Designing a Minibinder Against a Fungal O-Methyltransferase

The target is an O-methyltransferase from Rhizopus oryzae, and the sequence used here may be only one domain of it.

Target sequence: MLSGGLQSKFMRQLIKFFKPKNVLEIGSFTGCSAIAMGSCLLPDAKLTTLEMDTQCVKVAREYIEMAQLQDKVFVKEGLALNSLGALVKESPSLKYDFIFLDADKGNYKNYYELIMKHDLLSDHGVLVTDNSTL

Starting binder, 74 residues: LKLLITLDISAKKEGSKDPKEEIKKPKPKVLINPKDPSERVRKLAKAVISFSKEMEEVYGLEIDINPNIYELPN

Predicted structure:
Amino acid sequence: MLSGGLQSKFMRQLIKFFKPKNVLEIGSFTGCSAIAMGSCLLPDAKLTTLEMDTQCVKVAREYIEMAQLQDKVFVKEGLALNSLGALVKESPSLKYDFIFLDADKGNYKNYYELIMKHDLLSDHGVLVTDNSTL
Amino acid sequence: LKLLITLDISAKKEGSKDPKEEIKKPKPKVLINPKDPSERVRKLAKAVISFSKEMEEVYGLEIDINPNIYELPN
Repeated sequence: MLSGGLQSKFMRQLIKFFKPKNVLEIGSFTGCSAIAMGSCLLPDAKLTTLEMDTQCVKVAREYIEMAQLQDKVFVKEGLALNSLGALVKESPSLKYDFIFLDADKGNYKNYYELIMKHDLLSDHGVLVTDNSTL
Repeated sequence: LKLLITLDISAKKEGSKDPKEEIKKPKPKVLINPKDPSERVRKLAKAVISFSKEMEEVYGLEIDINPNIYELPN
């Protein structure tokens, strides 16, 4: 329950409220937020979190496994813009019920534009950002 | 109905434990959702208020987590 713990606690409440089946997080860092949200997912729901930093990916995967969430929470390594493009190409009907932007703020507009361009939100999907203007 | 929720959590002084010290909070941007907001949006507003009360009790802080809710285009 450190300074980032407050955000993680609120994100858990949003997951409990929206009960999404398919979740995307952009920006895993060490996996703390992904684990918090993942722990509140319905049994067959899944979360994909995008992270470019190899060391952060390694740490996030280790913590996800320690939390026993490796069957629901998945880290995709790479630049988020490239990873999103690849995900869409592999599955052109890809939709998320819940998307959380938690990455470098300089790219939030680019992430938003890609999300909207490829129609990545489901019909009742929700996009969540921290205190950044889109 | 697709939603955008913007959170004003990163503006908090996370090290403050003095509830008497008022942290200057940025005013959340409130956009008018549909003129007759869905039950889903009304329930979300109640959940946010309940969470804010819990966080004040647990941390002893006045926390502004009033999210801005926007309707996204199709």

All the structures here were computed, and every change in binding was a prediction, not a laboratory measurement.

The first variant carried two mutations in the binder, Tyr59 to Lys on helix 2 and Pro73 to Leu in the C-terminal loop. Tyr59 had made only slight contact with the target's Lys9, while Pro73 had packed against the target's Met116. For Tyr59 to Lys with Pro73 to Leu, predicted binding to the target was far lower, and the starting design remained the best design so far. The model could no longer place the binder reliably, so there were no new contacts to read. Lys59 would bring a positive charge towards the target's Lys9, which may have contributed, but the two mutations were not separated.

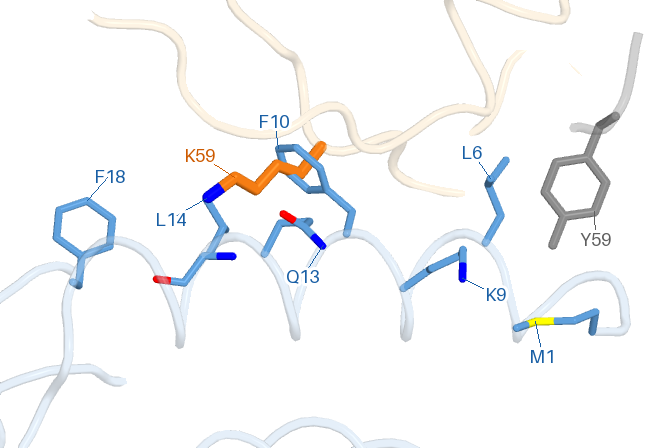
Tyr59 to Lys laid onto the earlier design's pose, with the old side chain in gray, the new one in orange and target residues including Leu6, Lys9 and Phe10 in blue. In every panel, a dashed line is a polar contact in that particular model; the discussion ignores those that don't recur across predictions.

The next variant combined Leu1 to Met with Leu72 to Ile, one at each end of the binder. The backbone of Leu1 had hydrogen-bonded to the target's Asp123 and His124, and Leu72 had packed on the target's Tyr112. My guess was that this pair left binding about unchanged, and it was not carried forward. Met1 kept both backbone hydrogen bonds, and Ile72 sat lightly against Tyr112 and Met116. All four side chains are hydrophobic, which probably explains the small effect.

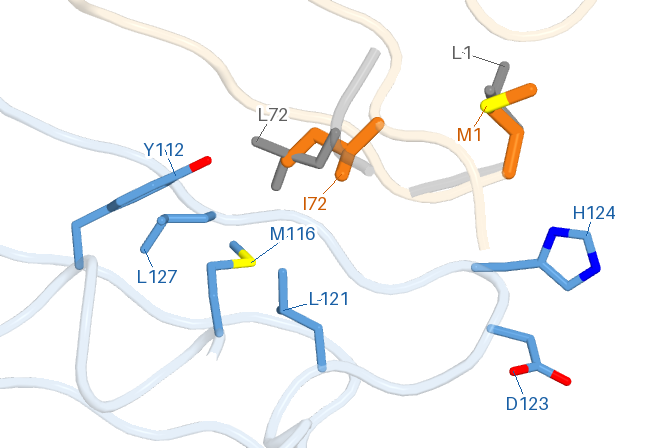
Leu1 to Met and Leu72 to Ile, with the target's Tyr112, Met116, Asp123 and His124 among the residues drawn.

Ile5 to Glu and Leu44 to Ala were then made together. Ile5, on strand 1, had packed on the target's Phe18 and Val126 while its backbone paired with Leu127 and Thr129. Leu44, on helix 2, had packed on the target's Phe17 and Phe18. The variant was predicted to lose a great deal of affinity, so it was dropped. No dependable pose came out of the model. A charged glutamate is a poor match for the hydrophobic surroundings of Ile5, and alanine offers less to pack with than leucine, but their shares cannot be told apart.

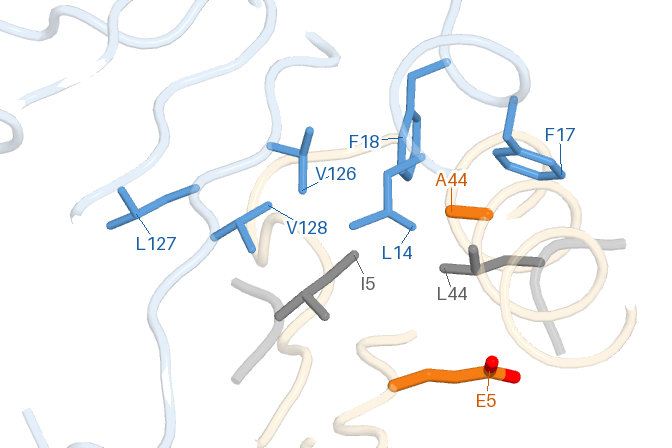
Ile5 to Glu and Leu44 to Ala laid onto the earlier design's pose, with the target's Phe17, Phe18, Val126 and Leu127 among the residues drawn.

Lys2 to Arg came next, alone. Lys2 sat in the N-terminal loop, where it formed a salt bridge with the target's Asp119 and packed on Leu121, Ser122 and Asp123. Against the best design so far, the mutation was predicted to leave the binder much the same, and Lys2 stayed. Arg2 kept the packing on those three residues, though the salt bridge was no longer seen. The preserved positive charge and packing may have made up for it.

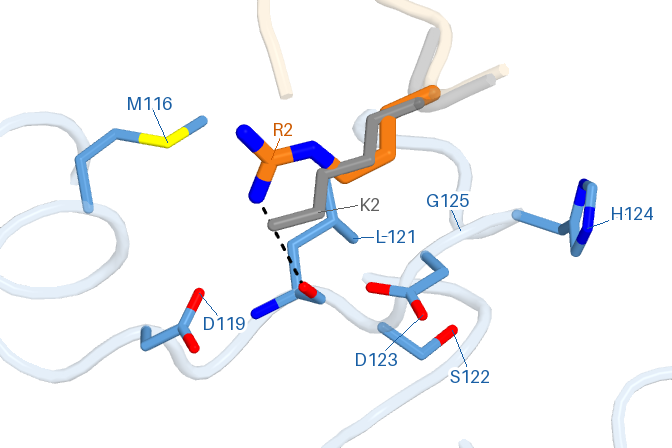
Lys2 to Arg, with the target's Asp119, Leu121, Ser122 and Asp123 among the residues drawn.

Another single mutation, Leu1 to His, returned to the residue whose backbone bonded to the target's Asp123 and His124. The change was predicted to be roughly neutral for binding, and Leu1 was retained. His1 kept the backbone hydrogen bond to His124 but lost the one to Asp123. Since Leu1 had been held by its backbone, the choice of side chain may matter little here.

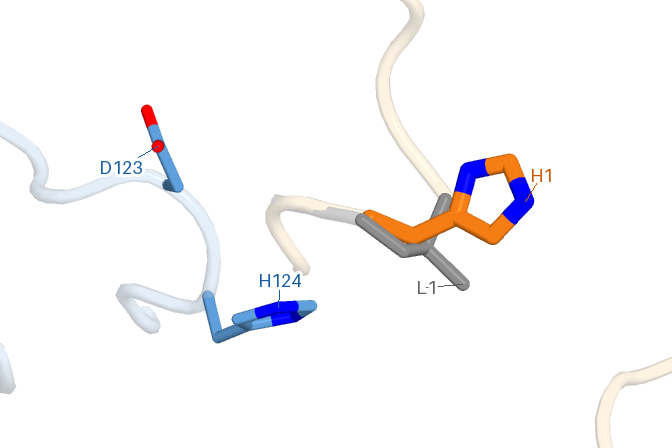
Leu1 to His, with the target's Asp123 and His124.

Leu44 to Asp was tested by itself, at the helix 2 position that had packed on the target's Phe17 and Phe18. This variant was expected to engage the target less strongly than the best design so far did, so Leu44 stayed. Asp44 still lay against both phenylalanines, while Ile9 lost its packing on Phe10 and Lys43 its packing on Phe17. A negative charge probably suits this aromatic surface poorly, even when contact is kept.

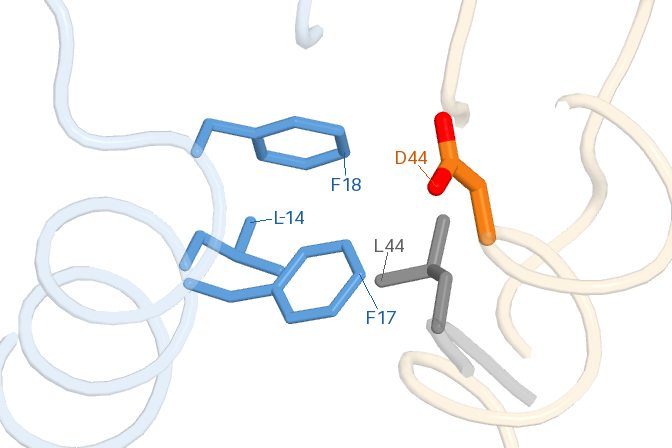
Leu44 to Asp, with the target's Leu14, Phe17 and Phe18.

Three mutations followed together: Ile9 to Tyr, Met55 to Glu and Leu72 to Tyr. Ile9 had packed on the target's Leu6 and Phe10, Met55 on Leu6 and Lys9, and Leu72 on Tyr112. For this set, predicted binding was far lower, and none of the three was kept. The model gave no trustworthy placement, so the contacts cannot show which mutation was responsible.

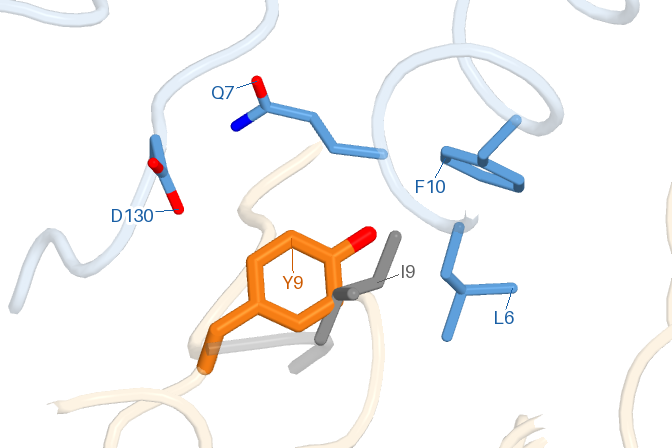
Ile9 to Tyr, with the target's Leu6, Gln7, Phe10 and Asp130.

Ile65 to Phe was a single mutation on strand 2, where Ile65 had packed on the target's Phe10. My guess was that it left binding about unchanged, so the best design so far kept Ile65. Phe65 packed on the same Phe10. One hydrophobic side chain had replaced another, and the extra size brought no new contact.

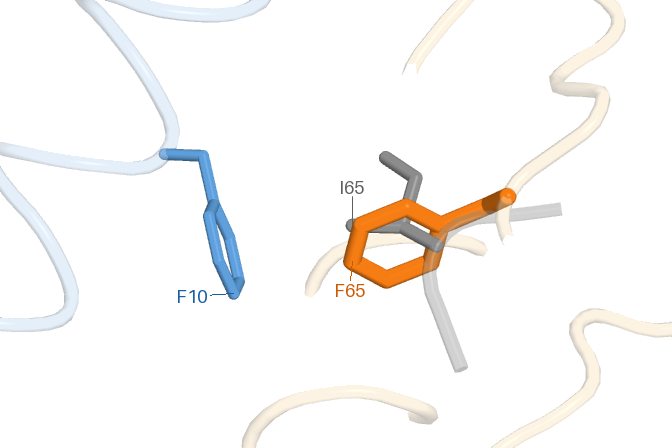
Ile65 to Phe, with the target's Phe10.

The next variant joined Leu1 to Thr, Leu3 to Asp and Leu44 to Phe. The backbone of Leu1 had bonded to the target's Asp123 and His124, that of Leu3 had paired with Gly125 and Leu127 while its side chain packed on Val126, and Leu44 had packed on Phe17 and Phe18. The variant was predicted to lose affinity, and it was set aside. The binder shifted on the target. Thr1 and Asp3 had no steady contact, while Phe44 reached Leu14, Phe17, Phe18 and Val126. The lost anchoring at the start of the strand probably outweighed what Phe44 gained, though the trial does not separate them.

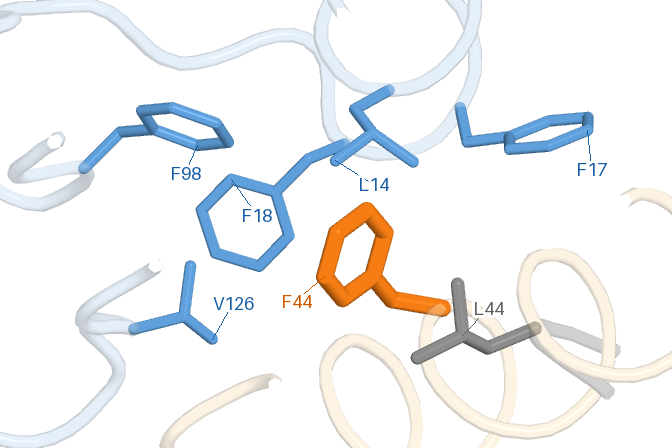
Leu44 to Phe, with the target's Leu14, Phe17, Phe18, Phe98 and Val126.

Lys2 to Tyr was paired with Leu72 to Met. Lys2 had its salt bridge to the target's Asp119 and its packing on Leu121, Ser122 and Asp123, and Leu72 had packed on Tyr112. Against the best design so far, the pair was predicted to leave the binder about as good, and neither was adopted. Tyr2 hydrogen-bonded to Tyr112 and packed on Tyr112, Met116, Leu121 and Leu127, while Met72 only grazed Tyr112. The new aromatic contacts may have balanced the lost salt bridge.

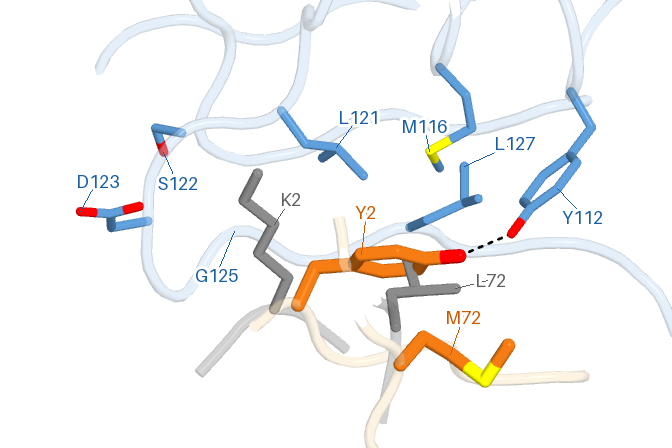
Lys2 to Tyr and Leu72 to Met, with the target's Tyr112, Met116, Leu121 and Leu127 among the residues drawn.

Ile9 to Tyr was then combined with Lys29 to Tyr and Phe51 to Tyr. Ile9 had packed on the target's Leu6 and Phe10, and Phe51 on Lys9, Phe10 and Gln13; Lys29 had no steady contact with the target. The change was predicted to hurt binding badly, and it was rejected. Again the model found no reliable pose. Tyrosine adds a polar hydroxyl at two places that had packed on Phe10, a possible but unproven cause.

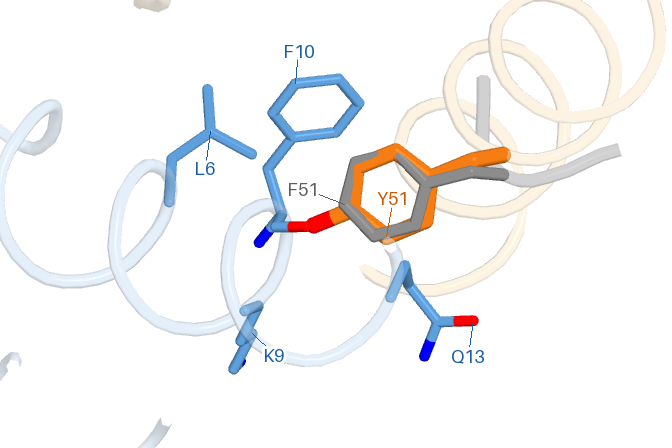
Phe51 to Tyr, with the target's Leu6, Lys9, Phe10 and Gln13.

Leu1 to Met, Leu7 to Phe and Ile63 to Val were made together. The backbone of Leu1 had bonded to the target's Asp123 and His124. Leu7, on strand 1, had packed on Phe10 and Val128 while its backbone paired with Thr129 and Asn131, and Ile63 had packed on Leu6. The variant was predicted to engage the target more strongly than the best design so far did, and all three mutations were carried forward. Met1 and the backbone of Phe7 kept their hydrogen bonds, and Val63 touched Leu6 only lightly. Phe7 now packed on Gln7, Phe10, Met11, Phe100, Val128, Thr129 and Asp130. Its larger aromatic side chain is the likeliest source of the gain, though it was never tested alone.

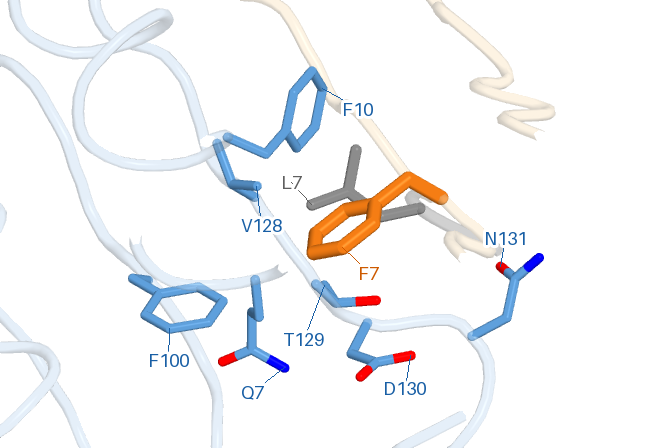
Leu7 to Phe, with the target's Phe10, Phe100, Val128 and Thr129 among the residues drawn.

Asp8 to Thr on strand 1 was paired with Glu22 to Ala on helix 1. Asp8 had packed on the target's Asn131 but lay close to Asp130, which carries the same negative charge. Glu22 had no steady contact with the target. For this pair, predicted binding was higher, and both mutations were kept. Thr8 packed on Asn131 and Ser132, and the backbone of Ile9 gained a hydrogen bond to Ser132. Relief of the repulsion near Asp130 probably helped, though Ala22 cannot be ruled out as a contributor.

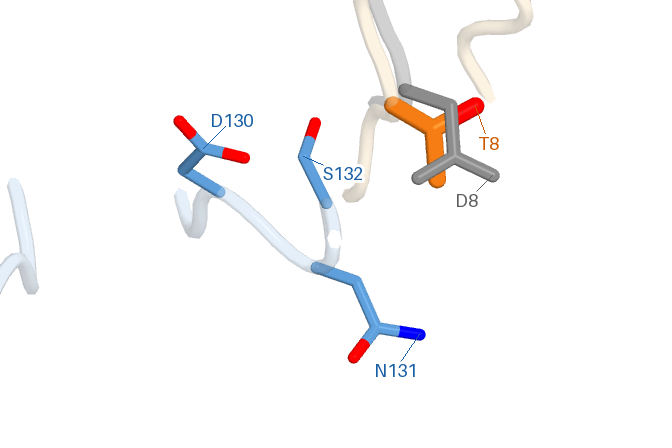
Asp8 to Thr, with the target's Asp130, Asn131 and Ser132.

Glu71 to Pro was a single mutation on strand 2, at a residue with no steady target contact. My guess was that it strengthened binding, and Pro71 joined the best design so far. Pro71 did not touch the target either. Elsewhere Arg40 gained a hydrogen bond to the backbone of Gly125 and Lys43 packed on Phe18, while Met1 lost its bond to His124. These mixed, distant shifts do not clearly explain the gain.

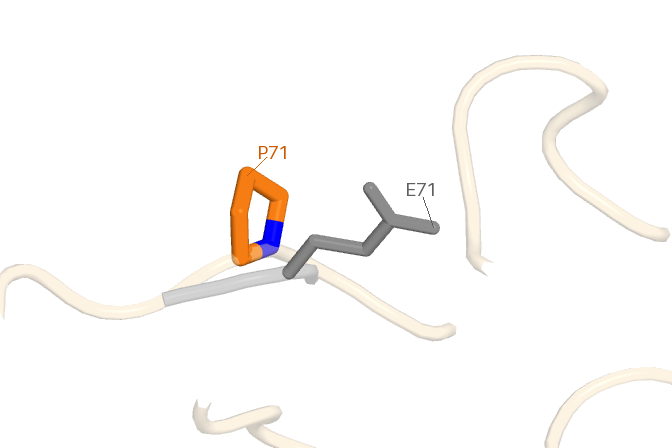
Glu71 to Pro, with no target residue close enough to be drawn.

Leu31 to Lys, Lys43 to Leu and Ser50 to Ala were combined next. Leu31 had no steady contact with the target. Lys43 had packed on Phe17 and Phe18, and Ser50 had hydrogen-bonded to Gln13 and packed on Phe17. The variant was predicted to keep roughly the same affinity, and it was not adopted. Leu43 packed on the same two phenylalanines, and Ala50 packed on Gln13 and Phe17 without the hydrogen bond. The retained packing probably explains the small effect.

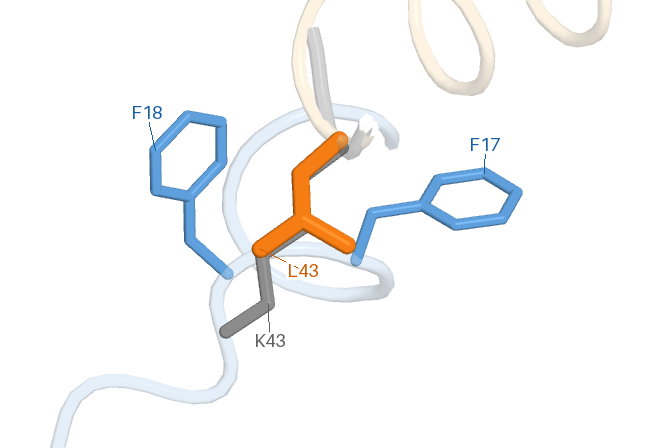
Lys43 to Leu, with the target's Phe17 and Phe18.

Met1 to Ile, Ile9 to Pro and Glu54 to Arg formed another set. The backbone of Met1 had bonded to the target's Asp123, Ile9 had packed on Leu6 and Phe10, and Glu54 had formed a salt bridge with Arg12 and a hydrogen bond to Gln13. Against the best design so far, the set was predicted to leave a far poorer binder, and it was discarded. No dependable pose remained. Arg54 would set a positive charge near the target's Arg12, which may be part of the cause, but the set does not isolate it.

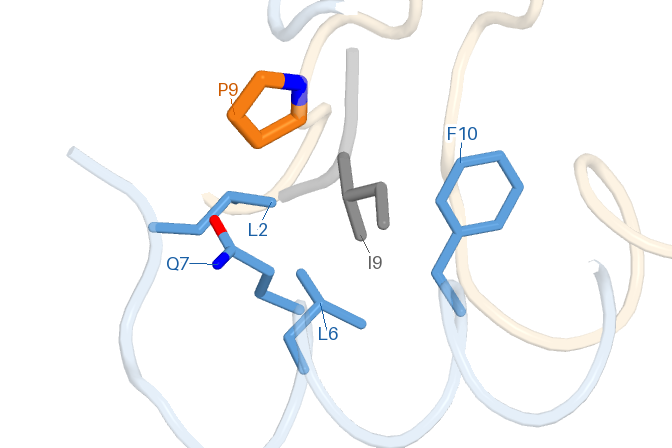
Ile9 to Pro, with the target's Leu2, Leu6, Gln7 and Phe10.

Glu14 to Val was a single mutation in a loop, at a residue without steady target contact. The change was predicted to be about neutral for binding, and Glu14 stayed. Val14 did not reach the target, and although Ala11 now packed on Leu6, that brought no clear benefit.

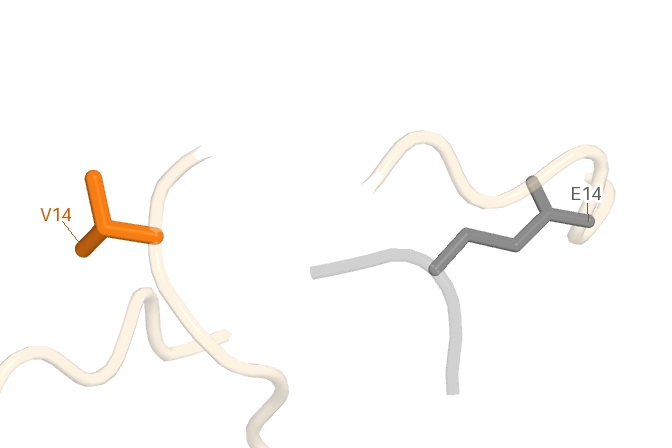
Glu14 to Val, with the old binder laid onto the new pose and no target residue close enough to be drawn.

Thr6 to Val was joined with Ser50 to Ala. Thr6, on strand 1, had lightly touched the target's Thr129, and Ser50 had bonded to Gln13 and packed on Phe17. The variant was predicted to engage the target about as strongly as the best design so far did, and it was not carried forward. Val6 brushed Thr129 and Asn131, and Ala50 again packed on Gln13 and Phe17. The Ser50 hydrogen bond may therefore add little.

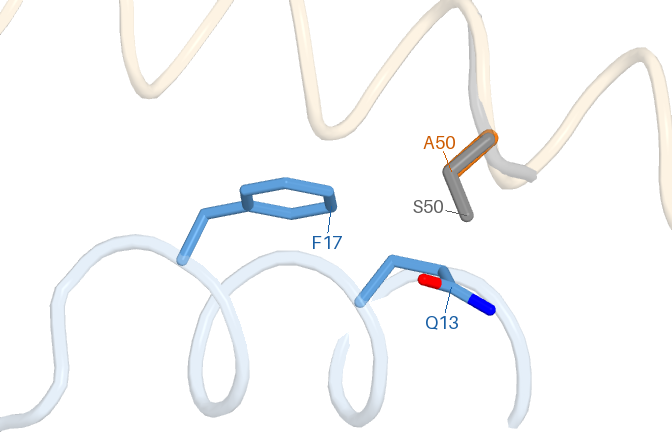
Ser50 to Ala, with the target's Gln13 and Phe17.

The best design overall was the one that gained Glu71 to Pro. It also carried Leu1 to Met, Leu7 to Phe, Asp8 to Thr, Glu22 to Ala and Ile63 to Val, and it was predicted to bind far better than the starting design.

Best binder: MKLLITFTISAKKEGSKDPKEAIKKPKPKVLINPKDPSERVRKLAKAVISFSKEMEEVYGLEVDINPNIYPLPN

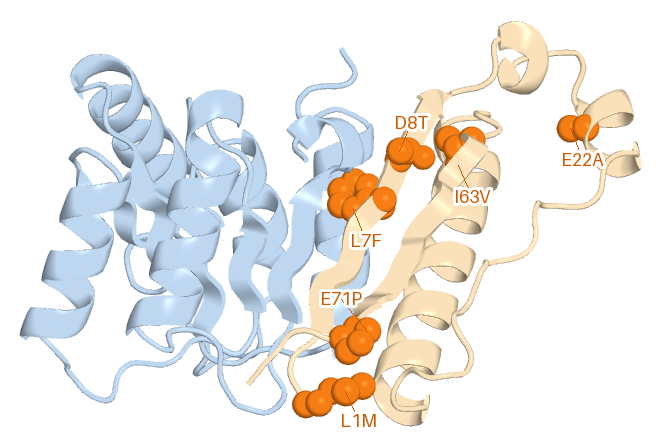
The whole complex, with the target in pale blue, the binder in pale orange and the side chains that differ from the start as orange spheres.

The predictions favor a binder that pairs strand 1 with the target's Gly125 to Asn131 stretch and lays helix 2 against Phe10, Phe17 and Phe18. On the strand, positions 3, 5 and 7 carry the backbone pairing. Position 5 calls for a hydrophobic side chain, and position 7 probably for a large aromatic one. Position 8 seems better uncharged beside the target's Asp130, and position 9 seems to want a compact hydrophobic residue, since tyrosine and proline there appeared only in variants that fared far worse. All of these except the pairing rest on mutations made in groups.

On helix 2, position 44 wants a hydrophobic side chain, and aspartate there was predicted to be harmful on its own. Position 51 favors phenylalanine, and position 54 a negative charge facing the target's Arg12, though both lessons come from grouped mutations. Positions 1, 2, 43, 50 and 65 look more forgiving. At position 2, losing the salt bridge to Asp119 carried no clear predicted cost when the new side chain still packed well. The things to avoid are charges buried against the hydrophobic patch, like charges facing each other, and several risky mutations at once, which hide the cause of a failure. The gain from Pro71 is a reminder that a residue away from the interface can matter for reasons the contacts do not show.